The target is an MxaD family protein from a Gammaproteobacteria bacterium.

Target sequence: MEKIKEIKELIYPASSVWSIISDISRCDWVPGVESIELEGNKRVFKMQGMGRLVEEILSCDNDEMKLTYSAIETIAPISHHLATIKLTERDDKTIFEWSTEIDPPEFSDAIRQGMLASLDKLEEVLKNT

Starting nanobody, numbered sequentially along the chain: EVQLVESGGGLVQPGGSLRLSCAASGFAISSYVMSWVRQAPGKGLEWIGRITTNGNTDYNPSLESLVTISRDNSKNTLYLQMNSLRAEDTATYYCARGGLSFENNVFKVYMDVWGQGTTVTVSS

This is the structural model for those sequences.
């Protein structure tokens, strides 16, 4: 198992960032995803190059600004995936912390690159909001 | 060392059945998407189907009535059951392990480890 952690400072209030993250069907910040369908505590979508995915939302804590989720159906060759996004407000900015557990570890770099691409696109979305 | 070894190929009569095996070493097949692919003489590769890490199967629509993919995680072995075989099913059959990369803002699921293949000949 490999653990990934990316930390980024965003020059936006944490409430603005959280309104995007906590809207669990919102995908305009995720590369290669055009729509998300919600089924209870699960989100079902297609991702370009990877096909259909199902992610289970394990918790969404508005007070802590913390979202925990897991990919439970995927054709990607991974057997374990657990991700947490945690926002912390600092001086009207956001500390965006994204951690992901991956097994097998040899594909963690691909997952990290996808996370970084999503963070870039999130910043673009925030600019236009 | 990561390795895949196919077996179970041979000569079979039209209408017959055959089960191919793919023994994996150096990794657990339960942790990867595993695929079967075949190549008929003088032709390109044809994807047969796959089994995902949670055990779901997905098949080439043109073959789905003829084939079944299964695995035995305790034996670290992937299987391809083929029924109602025809001369056009004569091919070298490969198993392959799924890989994942991220390039040009897109994830790619690909095949990163291949076996050497086992040959099936359907002939009367």
């Amino acid at each position: 198992m490999e653990k990934i952690k990316e930390i980024k400072e965003l020059i936006y209030p944490a409430s603005s960032v959280w309104s995007i993250i906590s809207d669990i069907s919102r995908c305009d910040w995720v590369p290669g995803v055009e729509s998300i369908e919600l089924e209870g505590n699960k989100r079902v979508f297609k991702m370009q190059g990877m096909g259909r995915l199902v992610e289970e939302i394990l918790s969404c804590d508005n007070d802590e600004m913390k979202l925990t989720y897991s990919a439970i159906e995927t054709i990607a060759p991974i057997s374990h995936h657990l991700a947490t996004i945690k926002l912390t407000e600092r001086d009207d900015k956001t500390i965006f912390e994204w951690s992901t557990e991956i097994d097998p570890p040899e594909f963690s770099d691909a997952i990290r690159q996808g996370m970084l691409a999503s963070l870039d696109k999130l910043e673009e979305v925030l600019k236009n909001t | 060392e990561v390795q895949l070894v196919e077996s179970g190929g041979g000569l079979v009569q039209p209408g017959g059945s055959l089960r191919l095996s793919c023994a994996a070493s150096g990794f657990a097949i339960s942790s990867y998407v595993m695929s079967w692919v075949r190549q008929a003489p003088g032709k390109g590769l044809e994807w047969i189907g796959r089994i995902t890490t949670n055990g779901n199967t997905d098949y080439n629509p043109s073959l789905e009535s003829l084939v079944t993919i299964s695995r035995d995680n305790s034996k670290n072995t992937l299987y391809l059951q083929m029924n109602s075989l025809r001369a056009e099913d004569t091919a070298t059959y490969y198993c392959a392990r799924g890989g994942l990369s991220f390039e040009n803002n897109v994830f790619k699921v690909y095949m990163d480890v291949w076996g050497q293949g086992t040959t099936v000949t359907v002939s009367s």

Every structure and every effect on binding described here is a model's prediction, not a measurement.

## Threonine at 102

What happens when F102->T puts a small polar side chain into the binder's CDR3? The mutant scores far below the starting design, which remains the incumbent. Binder F102 lies against a target helix, touching A110, Q113, G114 and A117. With threonine, the model cannot place the binder with confidence. The broad ring probably covers a stretch of helix that threonine cannot span.

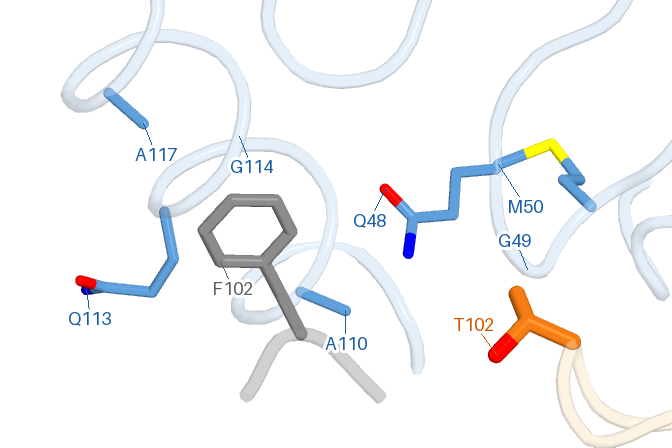
F102->T, laid onto the starting pose near target Q48, M50, A110, Q113, G114 and A117, with the old side chain gray, the new one orange and target residues blue. The close-ups each come from a single predicted structure, whose polar contacts are dashed; the discussion ignores those that don't recur across predictions.

## Leucine at 52, alanine at 99

How does the binder fare with T52->L + G99->A, in CDR2 and CDR3? By the model it is far more likely to bind, and this mutant becomes the incumbent. Binder T52 has no consistent partner, whereas leucine reaches target T74 and I75. Binder G99 only grazes target P77 and F107, while alanine rests on that phenylalanine.

Nearby, binder T53 gains contact with target P77 and I78, and binder N54 hydrogen-bonds to the backbone of target I72. Added nonpolar contact plausibly helps, but the two substitutions arrive together and neither can take the credit alone.

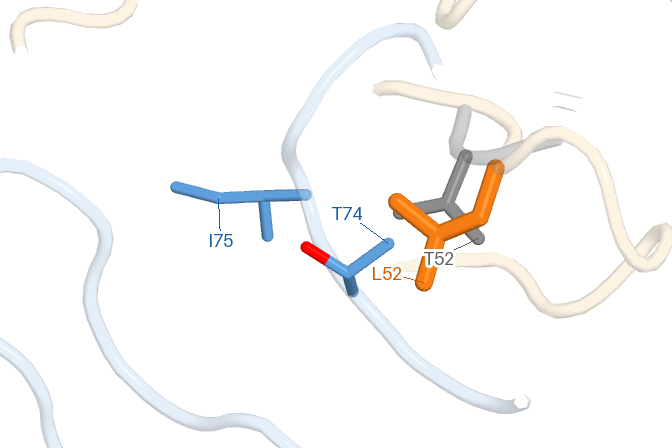
T52->L beside target T74 and I75.

## Isoleucine at 98

What does G98->I do, placing a branched side chain where CDR3 has none? It scores above the incumbent and is carried forward. The glycine brushes target P77 and F107; isoleucine packs against P77, and the pose shifts. Binder R50 and L52 now also meet target P77, and binder T53 hydrogen-bonds to target S79.

In exchange, binder Y32 gives up its packing on target P104 and F107 and its hydrogen bond to E106. The benefit may come from how isoleucine reseats the binder, more than from any one contact.

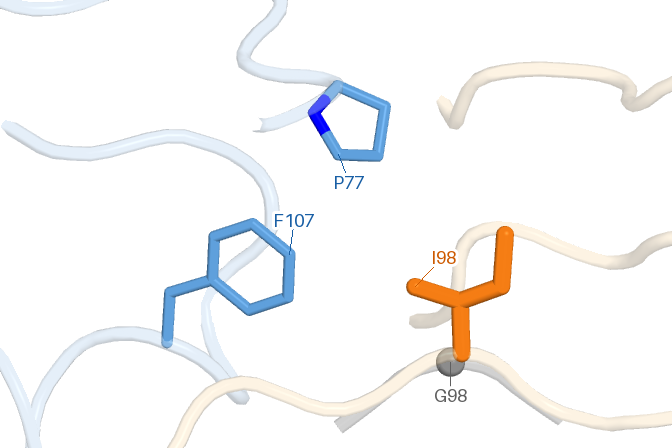
G98->I with target P77 and F107, the old binder laid onto the new pose.

## Tyrosine at 33

Suppose CDR1 takes the substitution V33->Y: which way does the prediction move? It falls far below the incumbent, so valine stays. Both side chains touch target P77, and tyrosine adds a hydrogen bond to the backbone of target I78. But although some packing appears elsewhere, binder R50 and L52 come off target P77, and binder T53 loses its hydrogen bond to target D103. The larger ring seems to crowd CDR2, at a cost the new bond does not repay.

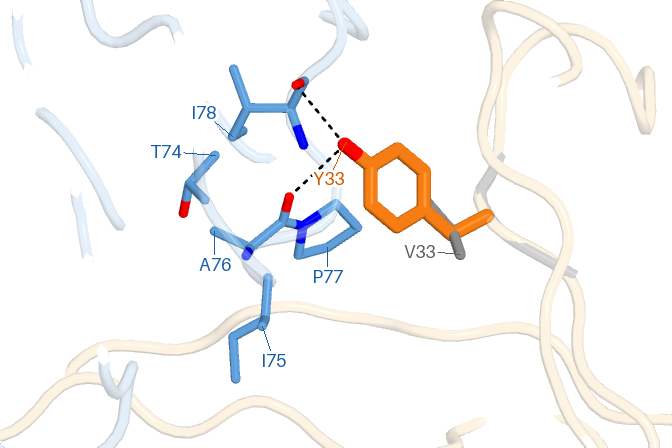
V33->Y with target T74 through I78, the old binder laid onto the new pose.

## Phenylalanine at 29

What should we expect from I29->F, also in CDR1? The model finds this mutant more likely to bind, and it takes over as the incumbent. Neither side chain holds a steady contact with the target, so direct contacts do not explain the result. Elsewhere, binder S31 picks up target P105 and binder V109 picks up target P77. Phenylalanine may act from within the nanobody, adjusting how its loops are presented.

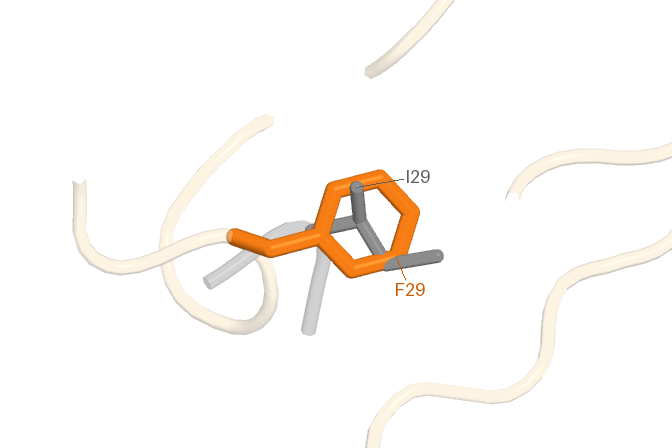
I29->F, with no target residue close enough to be drawn.

## Tyrosine at 107

How much does one hydroxyl matter, as in the binder's F107->Y? The mutant scores about level with the incumbent, which keeps its phenylalanine. That CDR3 ring sits among target M47, M50, A110, I111 and G114, a largely nonpolar patch between strand and helix. Tyrosine retains these partners apart from G114. The patch appears to accept either ring, with no evident reward for the hydroxyl.

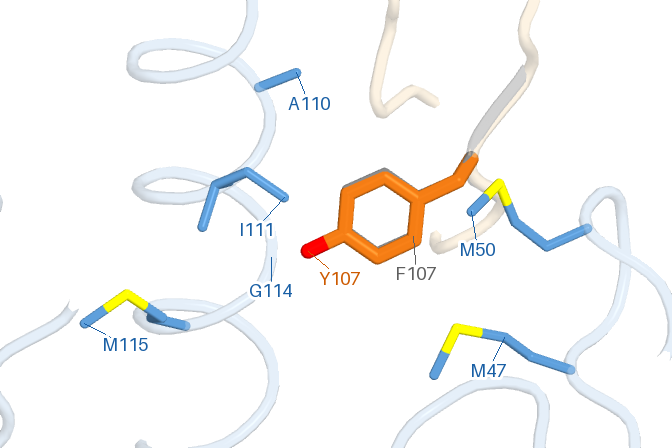
Binder F107->Y among target M47, M50, A110, I111, G114 and M115.

## Glutamine at 107

And if the same binder position takes an amide, through F107->Q? Binding becomes far less likely, by the model, and the incumbent stands. Glutamine still touches target M50, I111 and G114, but it loses M47 and trades packing on A110 for a hydrogen bond to its backbone. Farther off, binder S31 and V33 part from target P105 and P104. A flexible polar chain is probably a poor replacement for a flat ring among methionines and isoleucine.

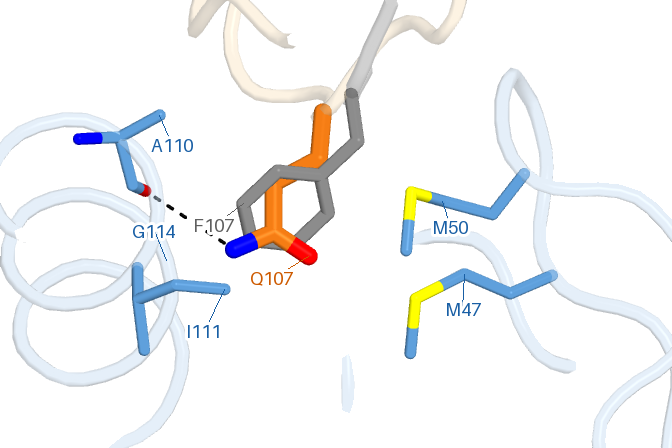
Binder F107->Q among target M47, M50, A110, I111 and G114.

## Alanine at 101

What follows from S101->A, which removes an oxygen from CDR3? This mutant scores far below the incumbent and is set aside. Serine and alanine alike only skim target A110, so the local contact offers no explanation. The pose does shift: binder R50 loses its hydrogen bond to the backbone of target I75, and binder S31 slides from target P105 to P104. Perhaps serine helps hold the loop in shape.

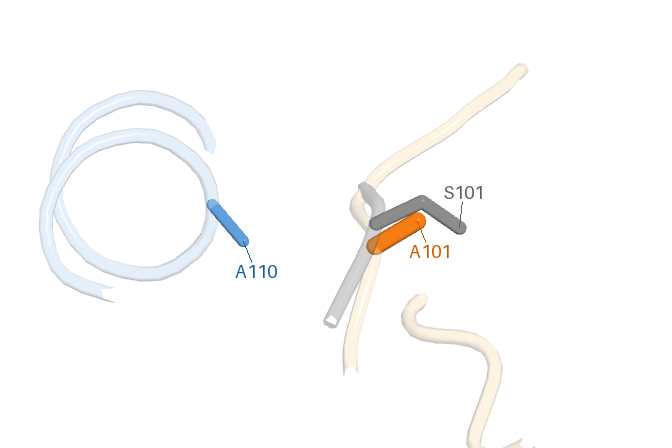
S101->A beside target A110.

## Valine at 53, glycine at 99

Where does the pair T53->V + A99->G land? Far below the incumbent, and neither substitution is kept. Binder T53 hydrogen-bonds to target S79 and D103 and leans on P104. Valine is similar in size but has no hydroxyl, and it simply rests against target S79. At binder position 99, alanine grazes target F107, and glycine grazes both that residue and P77. The missing hydrogen bonds are a plausible cause, but glycine could also loosen CDR3, and this mutant cannot separate the two.

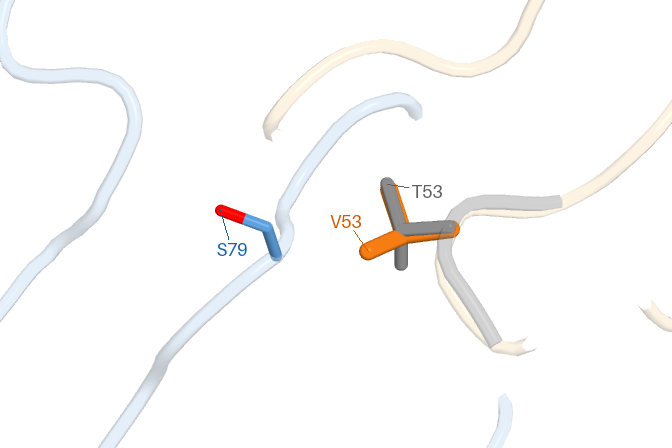
T53->V beside target S79, the old binder laid onto the new pose.

## Proline at 107

How does a different sort of ring serve, with F107->P in the binder? The model rates the mutant far less likely to bind, so phenylalanine remains. Proline keeps target M50 and G114 but no longer reaches M47, A110 or I111. Binder CDR1 also loses contacts with target P104, P105 and E106. Proline is short and restricts the backbone, so it may both leave the patch uncovered and bend CDR3.

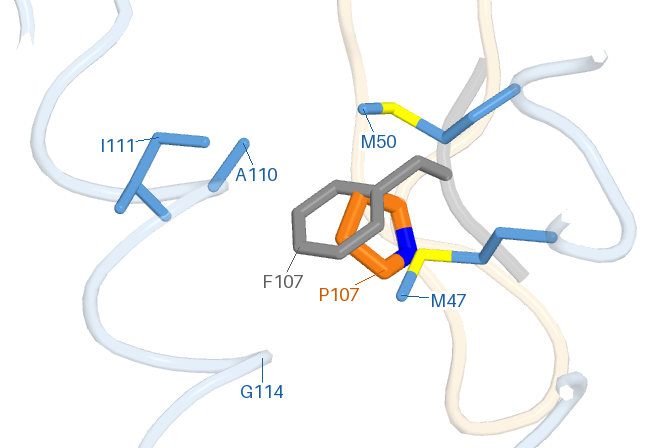
Binder F107->P with target M47, M50, A110, I111 and G114.

## Leucine at 107

What about F107->L, which gives the binder a nonpolar side chain without a ring? It scores far below the incumbent and is dropped. Leucine holds target M50, A110 and I111 but misses M47 and G114, and the same CDR1 contacts disappear. Glutamine, proline and leucine all fail to reach target M47, whereas phenylalanine and tyrosine both touch it. This suggests that the site calls for the reach and flat face of an aromatic ring, beyond mere hydrophobicity.

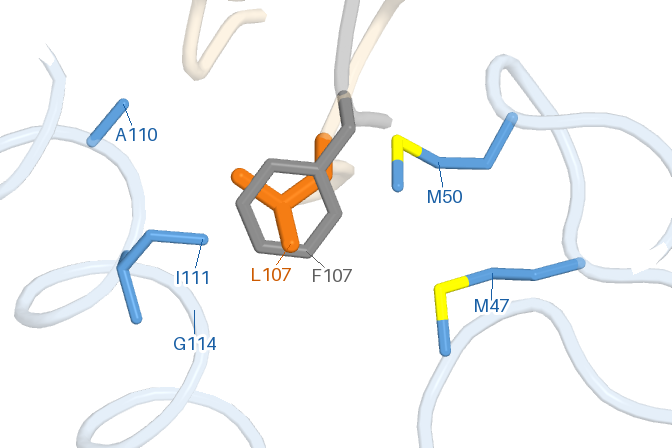
Binder F107->L with target M47, M50, A110, I111 and G114.

## Glutamine at 52

Back in CDR2, what is the effect of L52->Q? By the model, the mutant is far less likely to bind, and leucine is retained. In the incumbent's pose, binder L52 lies against target P77 and S79. Glutamine finds no lasting partner, and neighboring binder R50 also lets go of target P77. Like the original threonine, it is polar and fails to engage, which suggests that this surface prefers a nonpolar side chain.

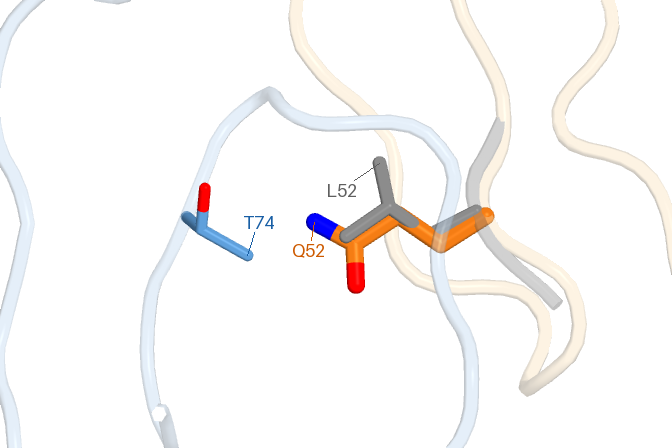
L52->Q near target T74, the old binder laid onto the new pose.

## Aspartate at 98, leucine at 99

What comes of adding charge and bulk side by side, with I98->D + A99->L? The pair scores far below the incumbent and goes no further. In the incumbent, both binder residues touch the target only lightly. Now D98 packs against target P77 and L99 against target F107, yet binder T53 loses its hydrogen bond to target D103 and its contact with P104. A charge beside proline may be costly, or leucine may displace the neighboring loops; either substitution could be responsible.

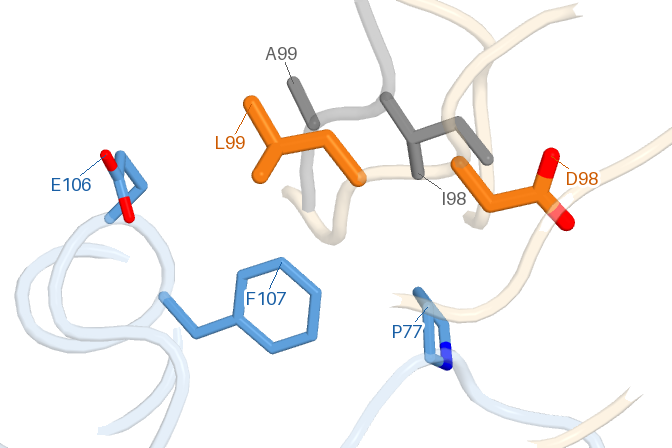
I98->D + A99->L with target P77, E106 and F107.

## Leucine at 32

How does CDR1 respond to Y32->L? Predicted binding becomes far less likely, leaving the incumbent in place. Leucine touches target E106 just as tyrosine does, and the contact that disappears lies elsewhere, between binder V109 and target P77. So small a change hardly explains so large a drop. The aromatic ring may support the surrounding loops in a way that leucine cannot.

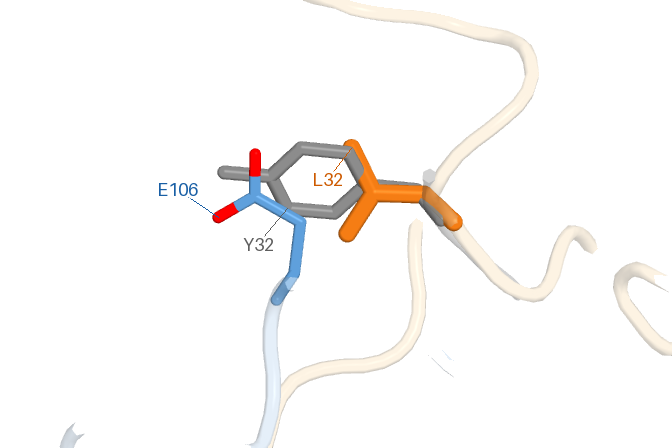
Y32->L beside target E106.

## Leucine at 98

What does the model make of I98->L, which exchanges one isomer for another? The mutant scores far below the incumbent. Binder I98 only brushes target P77 and F107, while leucine packs more fully on P77. However, binder S31, V33 and R50 lose their packing on target P105, P104 and P77, respectively. Isoleucine branches closer to the backbone, which may set the base of CDR3 in a way that suits the other loops.

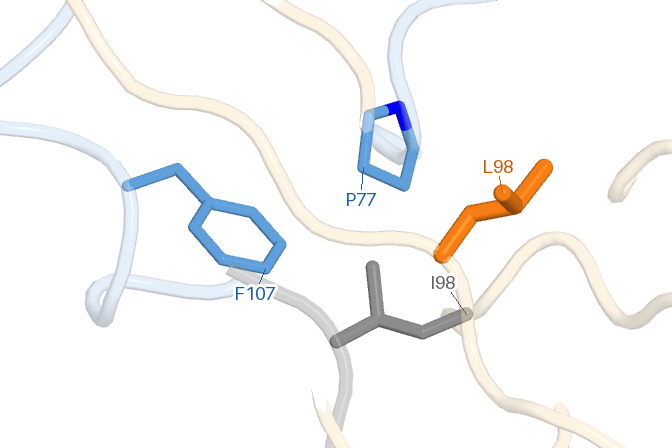
I98->L with target P77 and F107.

## What the target wants

The best design of the series carries I29->F + T52->L + G98->I + A99 in place of glycine (G99->A). It scores far above the start, and its interface is predicted with confidence.

Its sequence: EVQLVESGGGLVQPGGSLRLSCAASGFAFSSYVMSWVRQAPGKGLEWIGRILTNGNTDYNPSLESLVTISRDNSKNTLYLQMNSLRAEDTATYYCARIALSFENNVFKVYMDVWGQGTTVTVSS

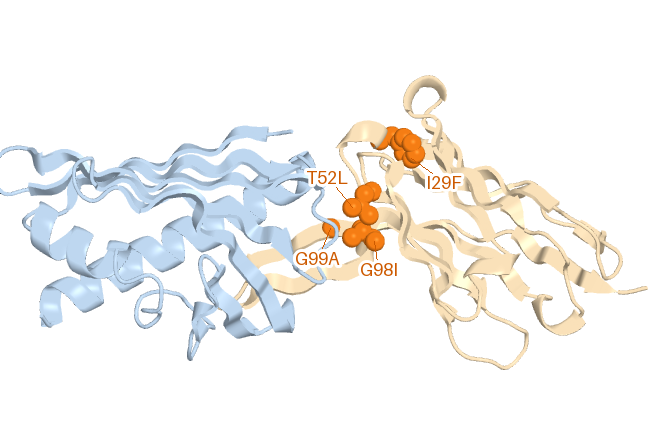
The whole final complex, with the target pale blue, the binder pale orange and the side chains that differ from the start as orange spheres.

The predictions favor aromatic rings in the binder's CDR3: F102 along the target helix from A110 to A117, and phenylalanine or tyrosine at 107 against target M47, M50 and I111. Binder L100 and V109 extend this nonpolar contact, though neither is varied here.

Around target P77 and S79, they favor a compact V33 and a nonpolar L52 on the binder, probably along with the hydroxyl of T53, which bonds to target S79 and D103. They also favor binder Y32 beside target E106, and binder F29, I98 and S101, which touch the target little or not at all and may shape the loops.

The model argues against giving up the rings at binder positions 32, 102 and 107, putting a polar side chain at 52 or a bulky one at 33, and assuming that a conservative substitution at 98 or 101 is harmless. A new hydrogen bond or closer packing at one position is best judged by what happens across the rest of the predicted interface.